Nanobody design against an HPt domain-containing protein from Silicimonas

Target, the Silicimonas HPt domain-containing protein: MINTNRIDELREEVGPDDLNEVIELFCEEMEETLSTLDQTALQDLPGQLHFLKGSALNLGLDRVSDLCRAEELRLKSDPTVAPDISAIRQAYCDARQILSSL

Starting nanobody, numbered sequentially along the chain: QVQLVESGGGSAQPGGSLRLSCAVSGSLSGLYVVGWFRQAPGKQRELVARIISKIDSPNYADSVKGRFTISRDNGWNTVYLQSNSLKPEDSAVYYCNVRNLFSVDPAEGNYWGQGTQVTVSS

Folding the sequences together gives this model.
């Protein structure tokens, strides 16, 4: 599910000619971060989850953002517990497929 | 917390040139949009030129295309608007704007300068 109101706002912010390239840049940054989450020290994970949460929200990927927020909060309450990265990756893959059909 | 200070405004004759500068202080990271806007008295603020970091492909309003050039230094510490072939219609307060597209908080990621006056005599 994509928040289309947010995509419309983004189009106004960057211009229609650059929208697709901006979306691809967000996705490249998110995919880079997602690819390294398993190898990230627990003390550094909240920052990466915070980045993913913000990027997802800015692209209208509300489920990805919600999952990242939940894991970020869980780590703040117990920094020794590993987050559920596979749920985040699955939500991102689902959303990425929808973004590509726009 | 980013601060923007415009400079380089002033008076010009028709056909003249001015180079506007926007000094950027504070932390910028990730993907951001830098724009020059202008507002003449009694009119709405309008986009003049935009450049997006990492894409580095400028876009211009039709009214200035071919006459104005947006550019920046290598570190994005200063953004310029070279304004050539100036017309009386270009008279306005010119504002620099930075929008951080990765920002979680929209209020934190959208910054405006105080403006610099450009006056082209008729």
């Amino acid at each position: 599910m994509i928040n289309t109101n947010r995509i419309d706002e983004l189009r106004e912010e960057v211009g229609p000619d650059d929208l697709n390239e901006v979306i691809e840049l967000f996705c490249e940054e998110m995919e880079e971060t997602l690819s390294t989450l398993d190898q990230t020290a627990l003390q550094d994970l909240p920052g990466q989850l915070h980045f993913l949460k913000g990027s997802a929200l800015n692209l209208g990927l509300d489920r990805v953002s919600d999952l990242c927020r939940a894991e970020e909060l869980r780590l703040k309450s117990d920094p020794t517990v590993a987050p559920d990265i596979s749920a985040i990756r699955q939500a991102y893959c689902d959303a990425r497929q929808i973004l590509s059909s726009l | 917390q980013v601060q923007l200070v415009e400079s380089g405004g002033g008076s010009a004759q028709p056909g003249g040139s001015l180079r506007l500068s926007c000094a950027v202080s504070g932390s910028l990271s990730g993907l951001y949009v830098v724009g020059w806007f202008r507002q003449a008295p009694g009119k709405q603020r309008e986009l003049v030129a935009r450049i997006i970091s990492k894409i580095d492909s400028p876009n211009y309003a039709d009214s200035v295309k071919g006459r104005f050039t947006i550019s920046r230094d290598n570190g994005w510490n200063t953004v310029y608007l070279q304004s050539n072939s100036l017309k009386p219609e270009d008279s306005a307060v010119y504002y620099c704007n930075v929008r951080n597209l990765f920002s979680v908080d929209p209020a934190e990621g959208n910054y405006w300068g105080q403006g610099t006056q450009v006056t082209v005599s008729s």

All structures and binding outcomes here were predicted from models of the complex, and none was measured.

1. The first design changed arginine 99 to isoleucine in the binder's CDR3. Arg99 had rested against target Glu13 and formed a salt bridge with it. Applied to the starting sequence, the change was predicted to favor binding. Ile99 still lay against Glu13, although the salt bridge was gone, as was a hydrogen bond from binder Asn59 to target Asp18. Nonpolar contact with the glutamate's carbon chain may have suited this spot better than charge pairing. This design became the parent sequence.

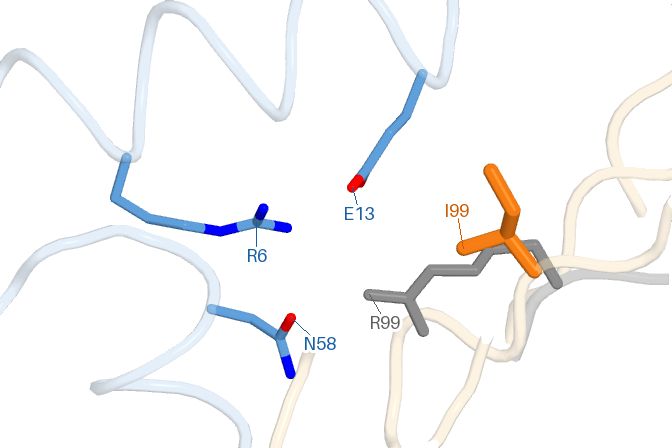
Arginine 99 to isoleucine, with the old side chain in gray, the new one in orange, and target Arg6, Glu13 and Asn58 in blue. Here and below, any dashes link polar atoms that lie close in one sampled model; the discussion ignores those that don't recur across predictions.

2. In CDR2, arginine 50 was changed to tyrosine. Arg50 had contacted target Val14 and hydrogen-bonded to the backbone of Glu13. Judged against the parent sequence, the change conferred greatly diminished predicted binding. The complex could not be modeled reliably, so Tyr50's contacts were unknown. A rigid ring probably could not replace arginine's flexible reach to the target backbone. Arg50 stayed.

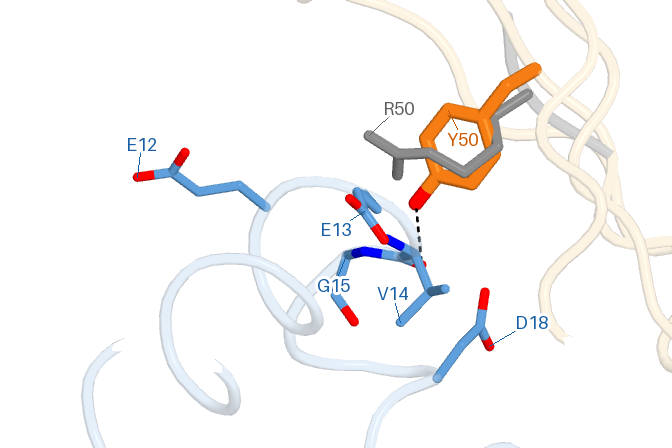
Arginine 50 to tyrosine, with target Glu13, Val14 and Asp18.

3. This design changed leucine 31 to tyrosine in CDR1 and isoleucine 52 to leucine in CDR2. Leu31 had touched target Leu25 and Phe26, and Ile52 had touched Val14 and Asp18. Set against the parent sequence, the variant was predicted to be a much weaker binder. Tyr31 kept only Leu25, while Leu52 traded Val14 for Val22. Losing the hydrophobic contacts with Phe26 and Val14 may have outweighed the return of binder Asn59's hydrogen bond to target Asp18, though neither change could be blamed alone. Both were dropped.

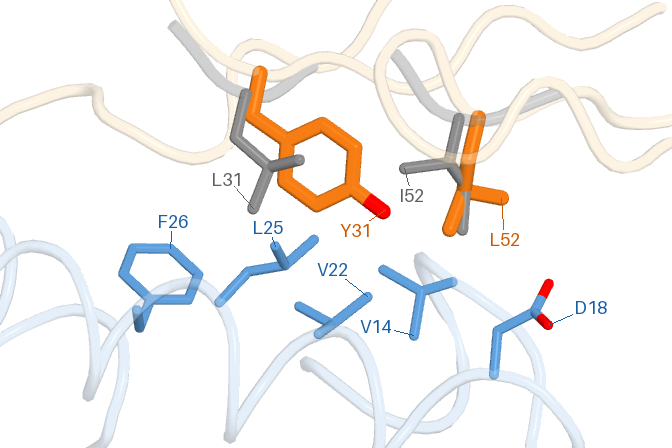
Leucine 31 to tyrosine and isoleucine 52 to leucine, with target Val14, Asp18, Val22, Leu25 and Phe26.

4. Isoleucine 55 to serine in CDR2 was paired with serine 103 to alanine in CDR3. Ile55 had lain across Asp18, Glu21 and Leu25 on a target helix, and the backbone of Ser103 had hydrogen-bonded to target Asn58. With both changes in the binder, predicted affinity fell sharply. Ala103 preserved the backbone bond, but Ser55 offered only a hydrogen bond to Glu21. Binder Arg50 exchanged its bond to Glu13 for a salt bridge with Asp18, and binder Ile52 and Leu101 both left target Val14. The new polar contacts apparently could not make up for the lost packing, and the parent sequence was kept.

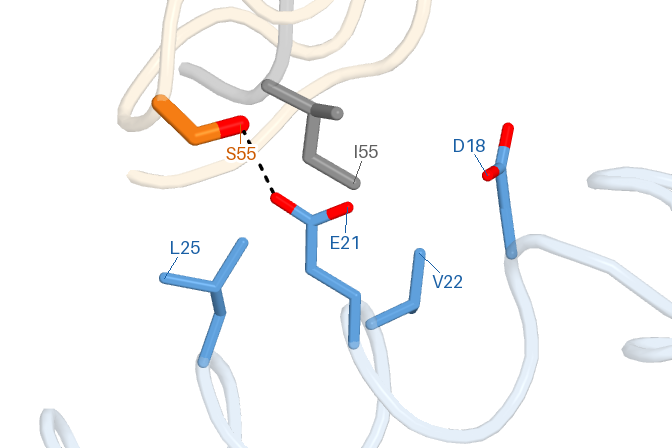
Isoleucine 55 to serine, with target Asp18, Glu21, Val22 and Leu25.

5. Valine 104 was changed to glycine in CDR3, where Val104 had sat against target His50 and Gly54. When this was introduced into the parent sequence, modeled binding held about steady. Gly104 only grazed Gly54, and binder Leu101 shifted from target Val14 to Leu10. The valine side chain therefore seemed to contribute little overall. The change was not carried forward.

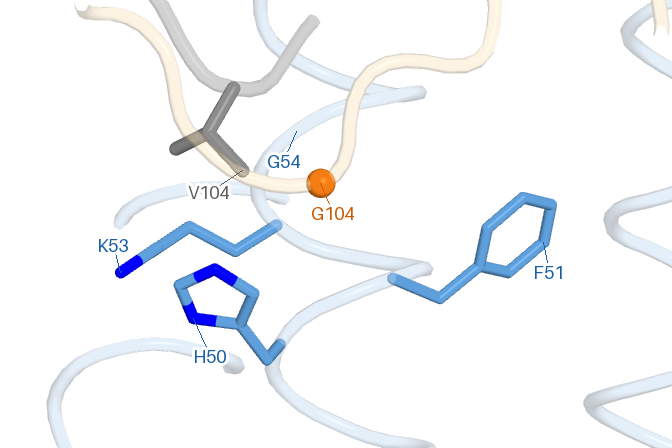
Valine 104 to glycine, with target His50, Phe51, Lys53 and Gly54.

6. Isoleucine 55 to serine was combined with phenylalanine 102 to leucine. Ile55 had covered target Asp18, Glu21 and Leu25, while Phe102 in CDR3 had nestled among target Phe26, Glu29 and Phe51. Applied to the parent sequence, the pair was predicted to strongly disfavor binding. No dependable binding arrangement emerged. Shrinking two hydrophobic side chains probably removed too much packing, but the share due to Leu102 could not be separated. Neither change was kept.

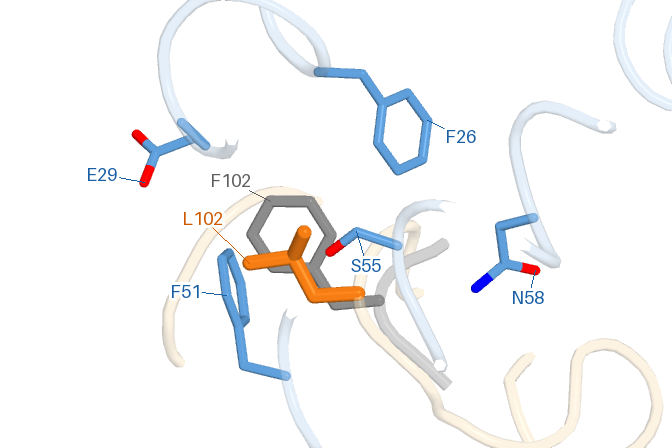
Phenylalanine 102 to leucine, with target Phe26, Glu29 and Phe51.

7. Isoleucine 55 was changed to glycine on its own, at the position that had met target Asp18, Glu21 and Leu25. Judged against the parent sequence, the change conferred far poorer computed binding. The binder's placement on the target became uncertain. Glycine has no side chain to cover the helix and may also have loosened CDR2, which suggested that Ile55 served as an anchor. It was retained.

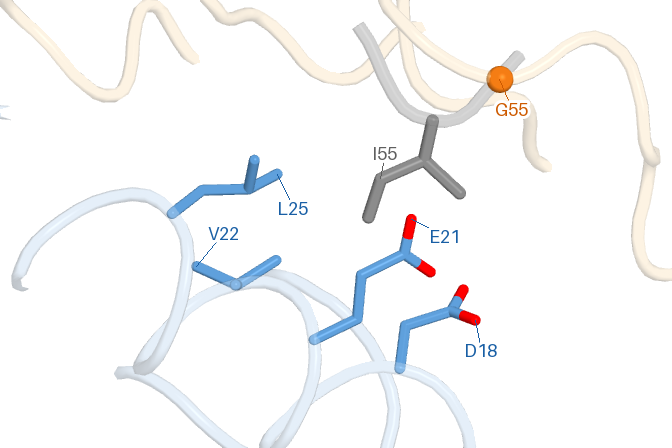
Isoleucine 55 to glycine, with target Asp18, Glu21, Val22 and Leu25.

8. This design changed valine 33 to isoleucine in CDR1 and valine 104 to isoleucine in CDR3. Val33 had brushed target Glu13 and Val14, and Val104 had contacted His50 and Gly54. Set against the parent sequence, the variant was a weaker binder in the prediction. Ile33 pressed more fully against Glu13 and Val14, Ile104 lost Gly54, and binder Arg50 moved its hydrogen bond from the backbone of Glu13 to that of Val14. The added bulk may have disturbed the fit at either site. Both valines stayed.

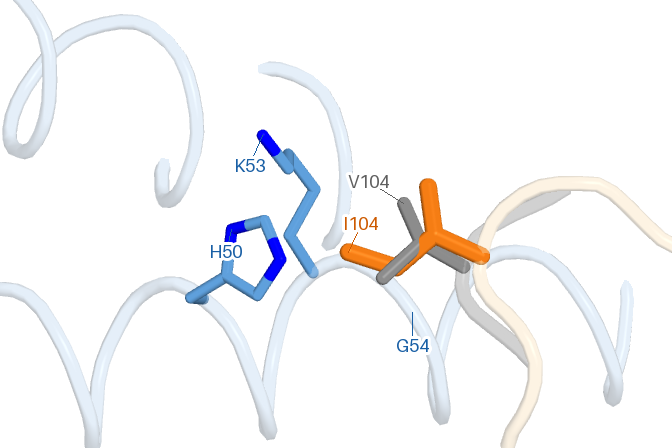
Valine 104 to isoleucine, with target His50, Lys53 and Gly54.

9. Valine 33 to isoleucine was next paired with arginine 50 to tyrosine. Both old residues had faced target Glu13 and Val14, Val33 loosely and Arg50 through packing and a hydrogen bond. With these changes in the binder, predicted affinity dropped steeply. The model gave no trustworthy complex. Tyr50 alone had done the same in design 2, so losing the arginine was probably enough to explain the result. The parent sequence stood.

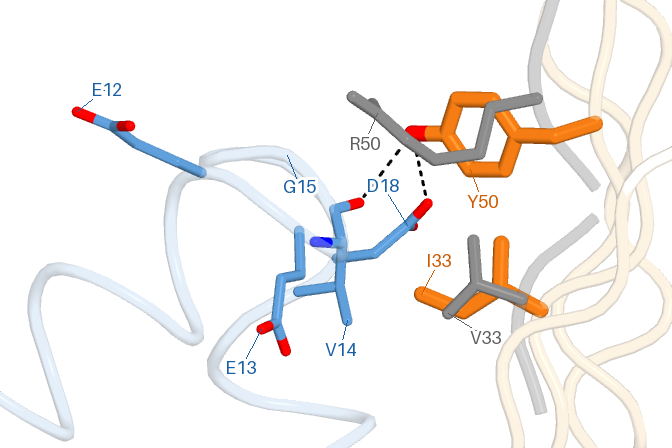
Valine 33 to isoleucine and arginine 50 to tyrosine, with target Glu13, Val14 and Asp18.

10. Isoleucine 52 was changed to proline and leucine 101 to histidine. Ile52 had touched target Val14 and Asp18. Leu101, in CDR3, had packed against target Val14 and Phe26 while its backbone hydrogen-bonded to Asn58. When the pair was introduced into the parent sequence, predicted binding declined severely. The resulting structure was too uncertain to assign contacts. Proline may have distorted CDR2, or the more polar histidine may have fitted poorly on a hydrophobic patch. Both were discarded.

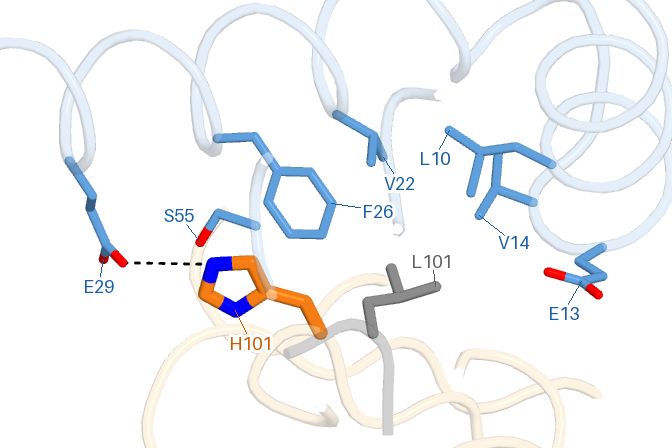
Leucine 101 to histidine, with target Leu10, Val14, Val22 and Phe26.

11. Isoleucine 52 to leucine was combined with valine 104 to isoleucine. Ile52 had rested on target Val14 and Asp18, and Val104 on His50 and Gly54. Applied to the parent sequence, these changes disfavored binding in the model. Leu52 kept only Val14 and Ile104 only His50, although binder Leu31 gained target Val22. Side-chain shape seemed to matter at one or both positions, since hydrophobic character was preserved. Neither change was adopted.

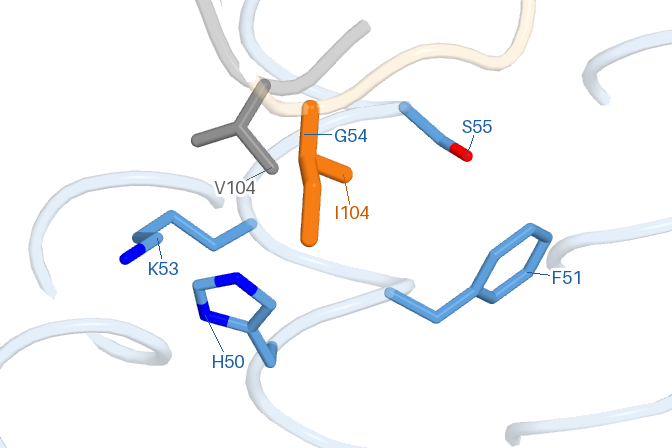
Valine 104 to isoleucine, with target His50, Phe51, Gly54 and Ser55.

12. Isoleucine 55, which had spanned target Asp18, Glu21 and Leu25, was changed to threonine. Judged against the parent sequence, this conferred much weaker predicted binding. Thr55 scarcely reached Leu25, and binder Arg50 lost its hydrogen bond to the target backbone at Glu13. Threonine branches like isoleucine but is shorter and polar, so the position appeared to need nonpolar bulk, consistent with the serine and glycine designs. Ile55 remained.

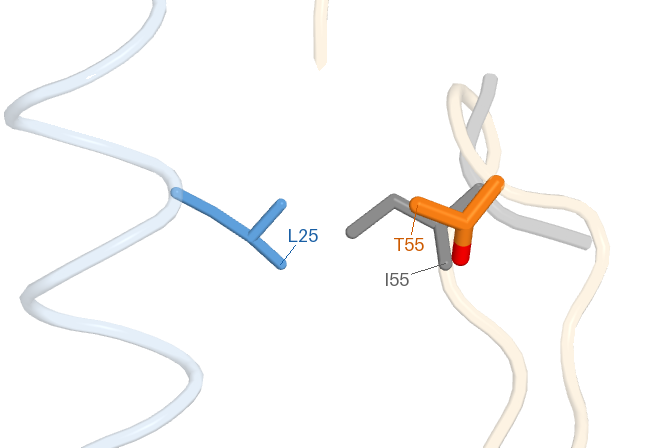
Isoleucine 55 to threonine beside target Leu25, with the old binder overlaid on the new pose.

13. Within CDR3, isoleucine 99 was changed to asparagine and serine 103 to glutamine. Ile99 had leaned on target Glu13, and Ser103 had made a backbone hydrogen bond to target Asn58. Set against the parent sequence, the variant was expected to be a weaker binder. Gln103 kept that bond, but Asn99 hardly met Glu13, and binder Leu101 lost target Val14. Reduced nonpolar contact was a plausible cause, despite a new salt bridge from binder Lys54 to target Glu29. The parent sequence was unchanged.

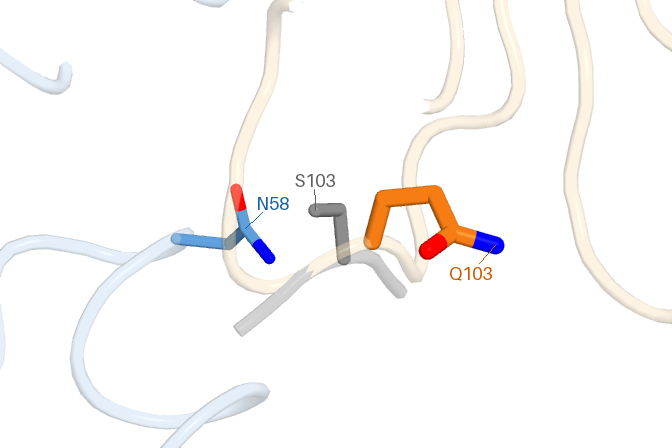
Serine 103 to glutamine, with target Asn58.

14. This design changed leucine 31 to threonine and serine 103 to threonine. Leu31 had lain against target Leu25 and Phe26, and the Ser103 backbone had bonded to target Asn58. With the two threonines in the binder, computed affinity fell. Thr31 only skimmed Leu25, and Thr103 made faint contact with Gly54 and Asn58. The backbone hydrogen bonds to Asn58 from binder positions 101 and 103 were both gone. Either the thinner packing or the lost bonds could have been responsible, and neither change was kept.

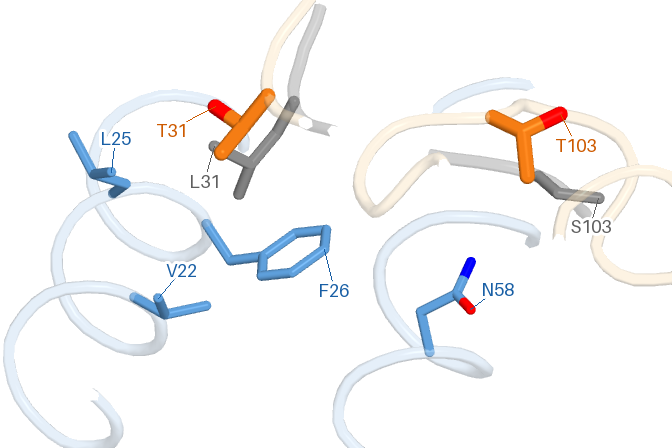
Leucine 31 to threonine and serine 103 to threonine, with target Val22, Leu25, Phe26 and Asn58.

15. In CDR3, asparagine 100 was changed to aspartate and phenylalanine 102 to tryptophan. Asn100 had made no consistent contact with the target, whereas Phe102 had met target Phe26, Glu29 and Phe51. When both were introduced into the parent sequence, predicted binding improved. Trp102 packed against Phe26 and Glu29 but not Phe51, and Asp100 likewise lacked a lasting partner on the target. Binder Lys54 gained target Leu25, while binder Leu101 lost Val14. The contacts did not clearly explain the gain: the broader ring may have covered its patch better, or Asp100 may have influenced the loop's shape. This design became the parent sequence.

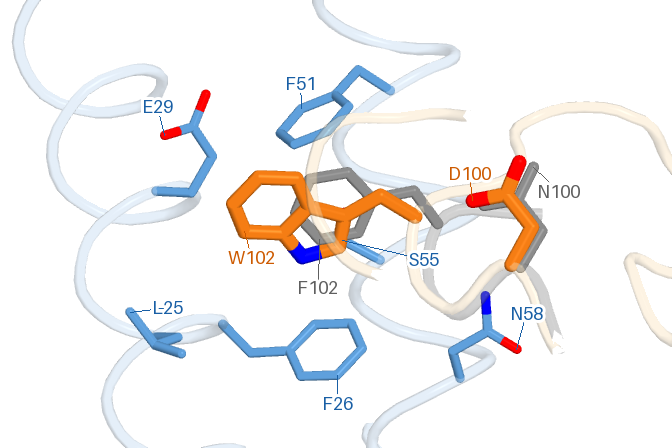
Asparagine 100 to aspartate and phenylalanine 102 to tryptophan, with target Leu25, Phe26, Glu29 and Phe51.

16. Tyrosine 32 to phenylalanine in CDR1 was paired with serine 103 to arginine. Tyr32 had not steadily touched the target, and in this parent sequence Ser103 had only grazed target Asn58. Applied together, the changes were predicted to favor binding. Arg103 made a backbone hydrogen bond to Asn58, binder Leu101 regained target Val14, and Phe32 formed no stable target contact. CDR3 may have settled into a better position, though either change could have caused that. Both were carried forward.

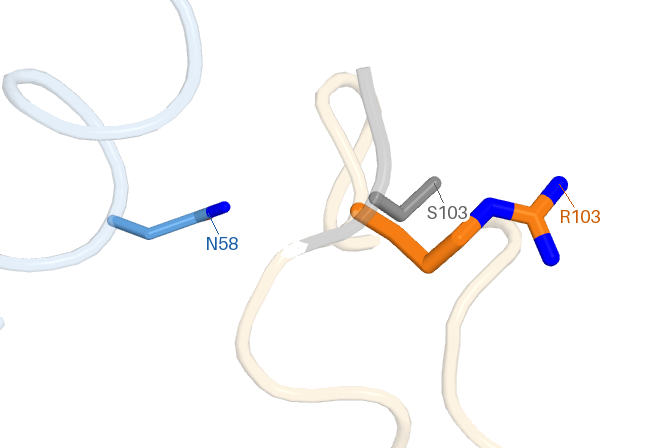
Serine 103 to arginine, with target Asn58.

Design 16 was the best overall, with a confidently modeled interface and far better predicted binding than the starting nanobody. It carried tyrosine 32 to phenylalanine, arginine 99 to isoleucine, asparagine 100 to aspartate, phenylalanine 102 to tryptophan and serine 103 to arginine.

Final sequence: QVQLVESGGGSAQPGGSLRLSCAVSGSLSGLFVVGWFRQAPGKQRELVARIISKIDSPNYADSVKGRFTISRDNGWNTVYLQSNSLKPEDSAVYYCNVIDLWRVDPAEGNYWGQGTQVTVSS

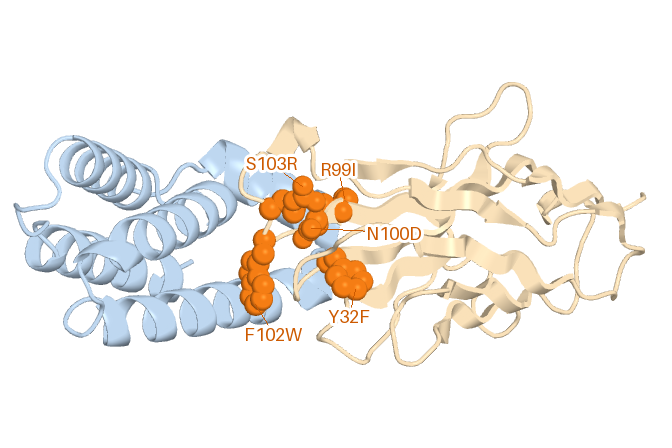
The whole final complex, with the target in pale blue, the binder in pale orange, and side chains that differ from the start as orange spheres.

The predictions favored a binder that covered target Val14, Leu25 and Phe26 with well-fitted hydrophobic side chains: Leu31, Ile52, Ile55, Leu101 and a large aromatic residue at 102. Even beside acidic target residues, isoleucine fared better than arginine at binder position 99 and better than threonine at 55. The favored polar contacts were hydrogen bonds from binder Arg50 to the target backbone at Glu13 and Val14, and from the binder backbone at 101 and 103 to target Asn58. Trp102 was supported only together with Asp100, and Arg103 only together with Phe32.

The predictions argued most clearly against tyrosine at binder position 50 and small or polar residues at 55. On the less direct evidence of paired changes, they also disfavored tyrosine or threonine at 31, isoleucine at 33 or 104, leucine or proline at 52, asparagine at 99, histidine at 101 and threonine at 103. Position 104 could lose its side chain with little predicted effect, whereas new salt bridges did not rescue designs that had given up packing in the hydrophobic center of the interface.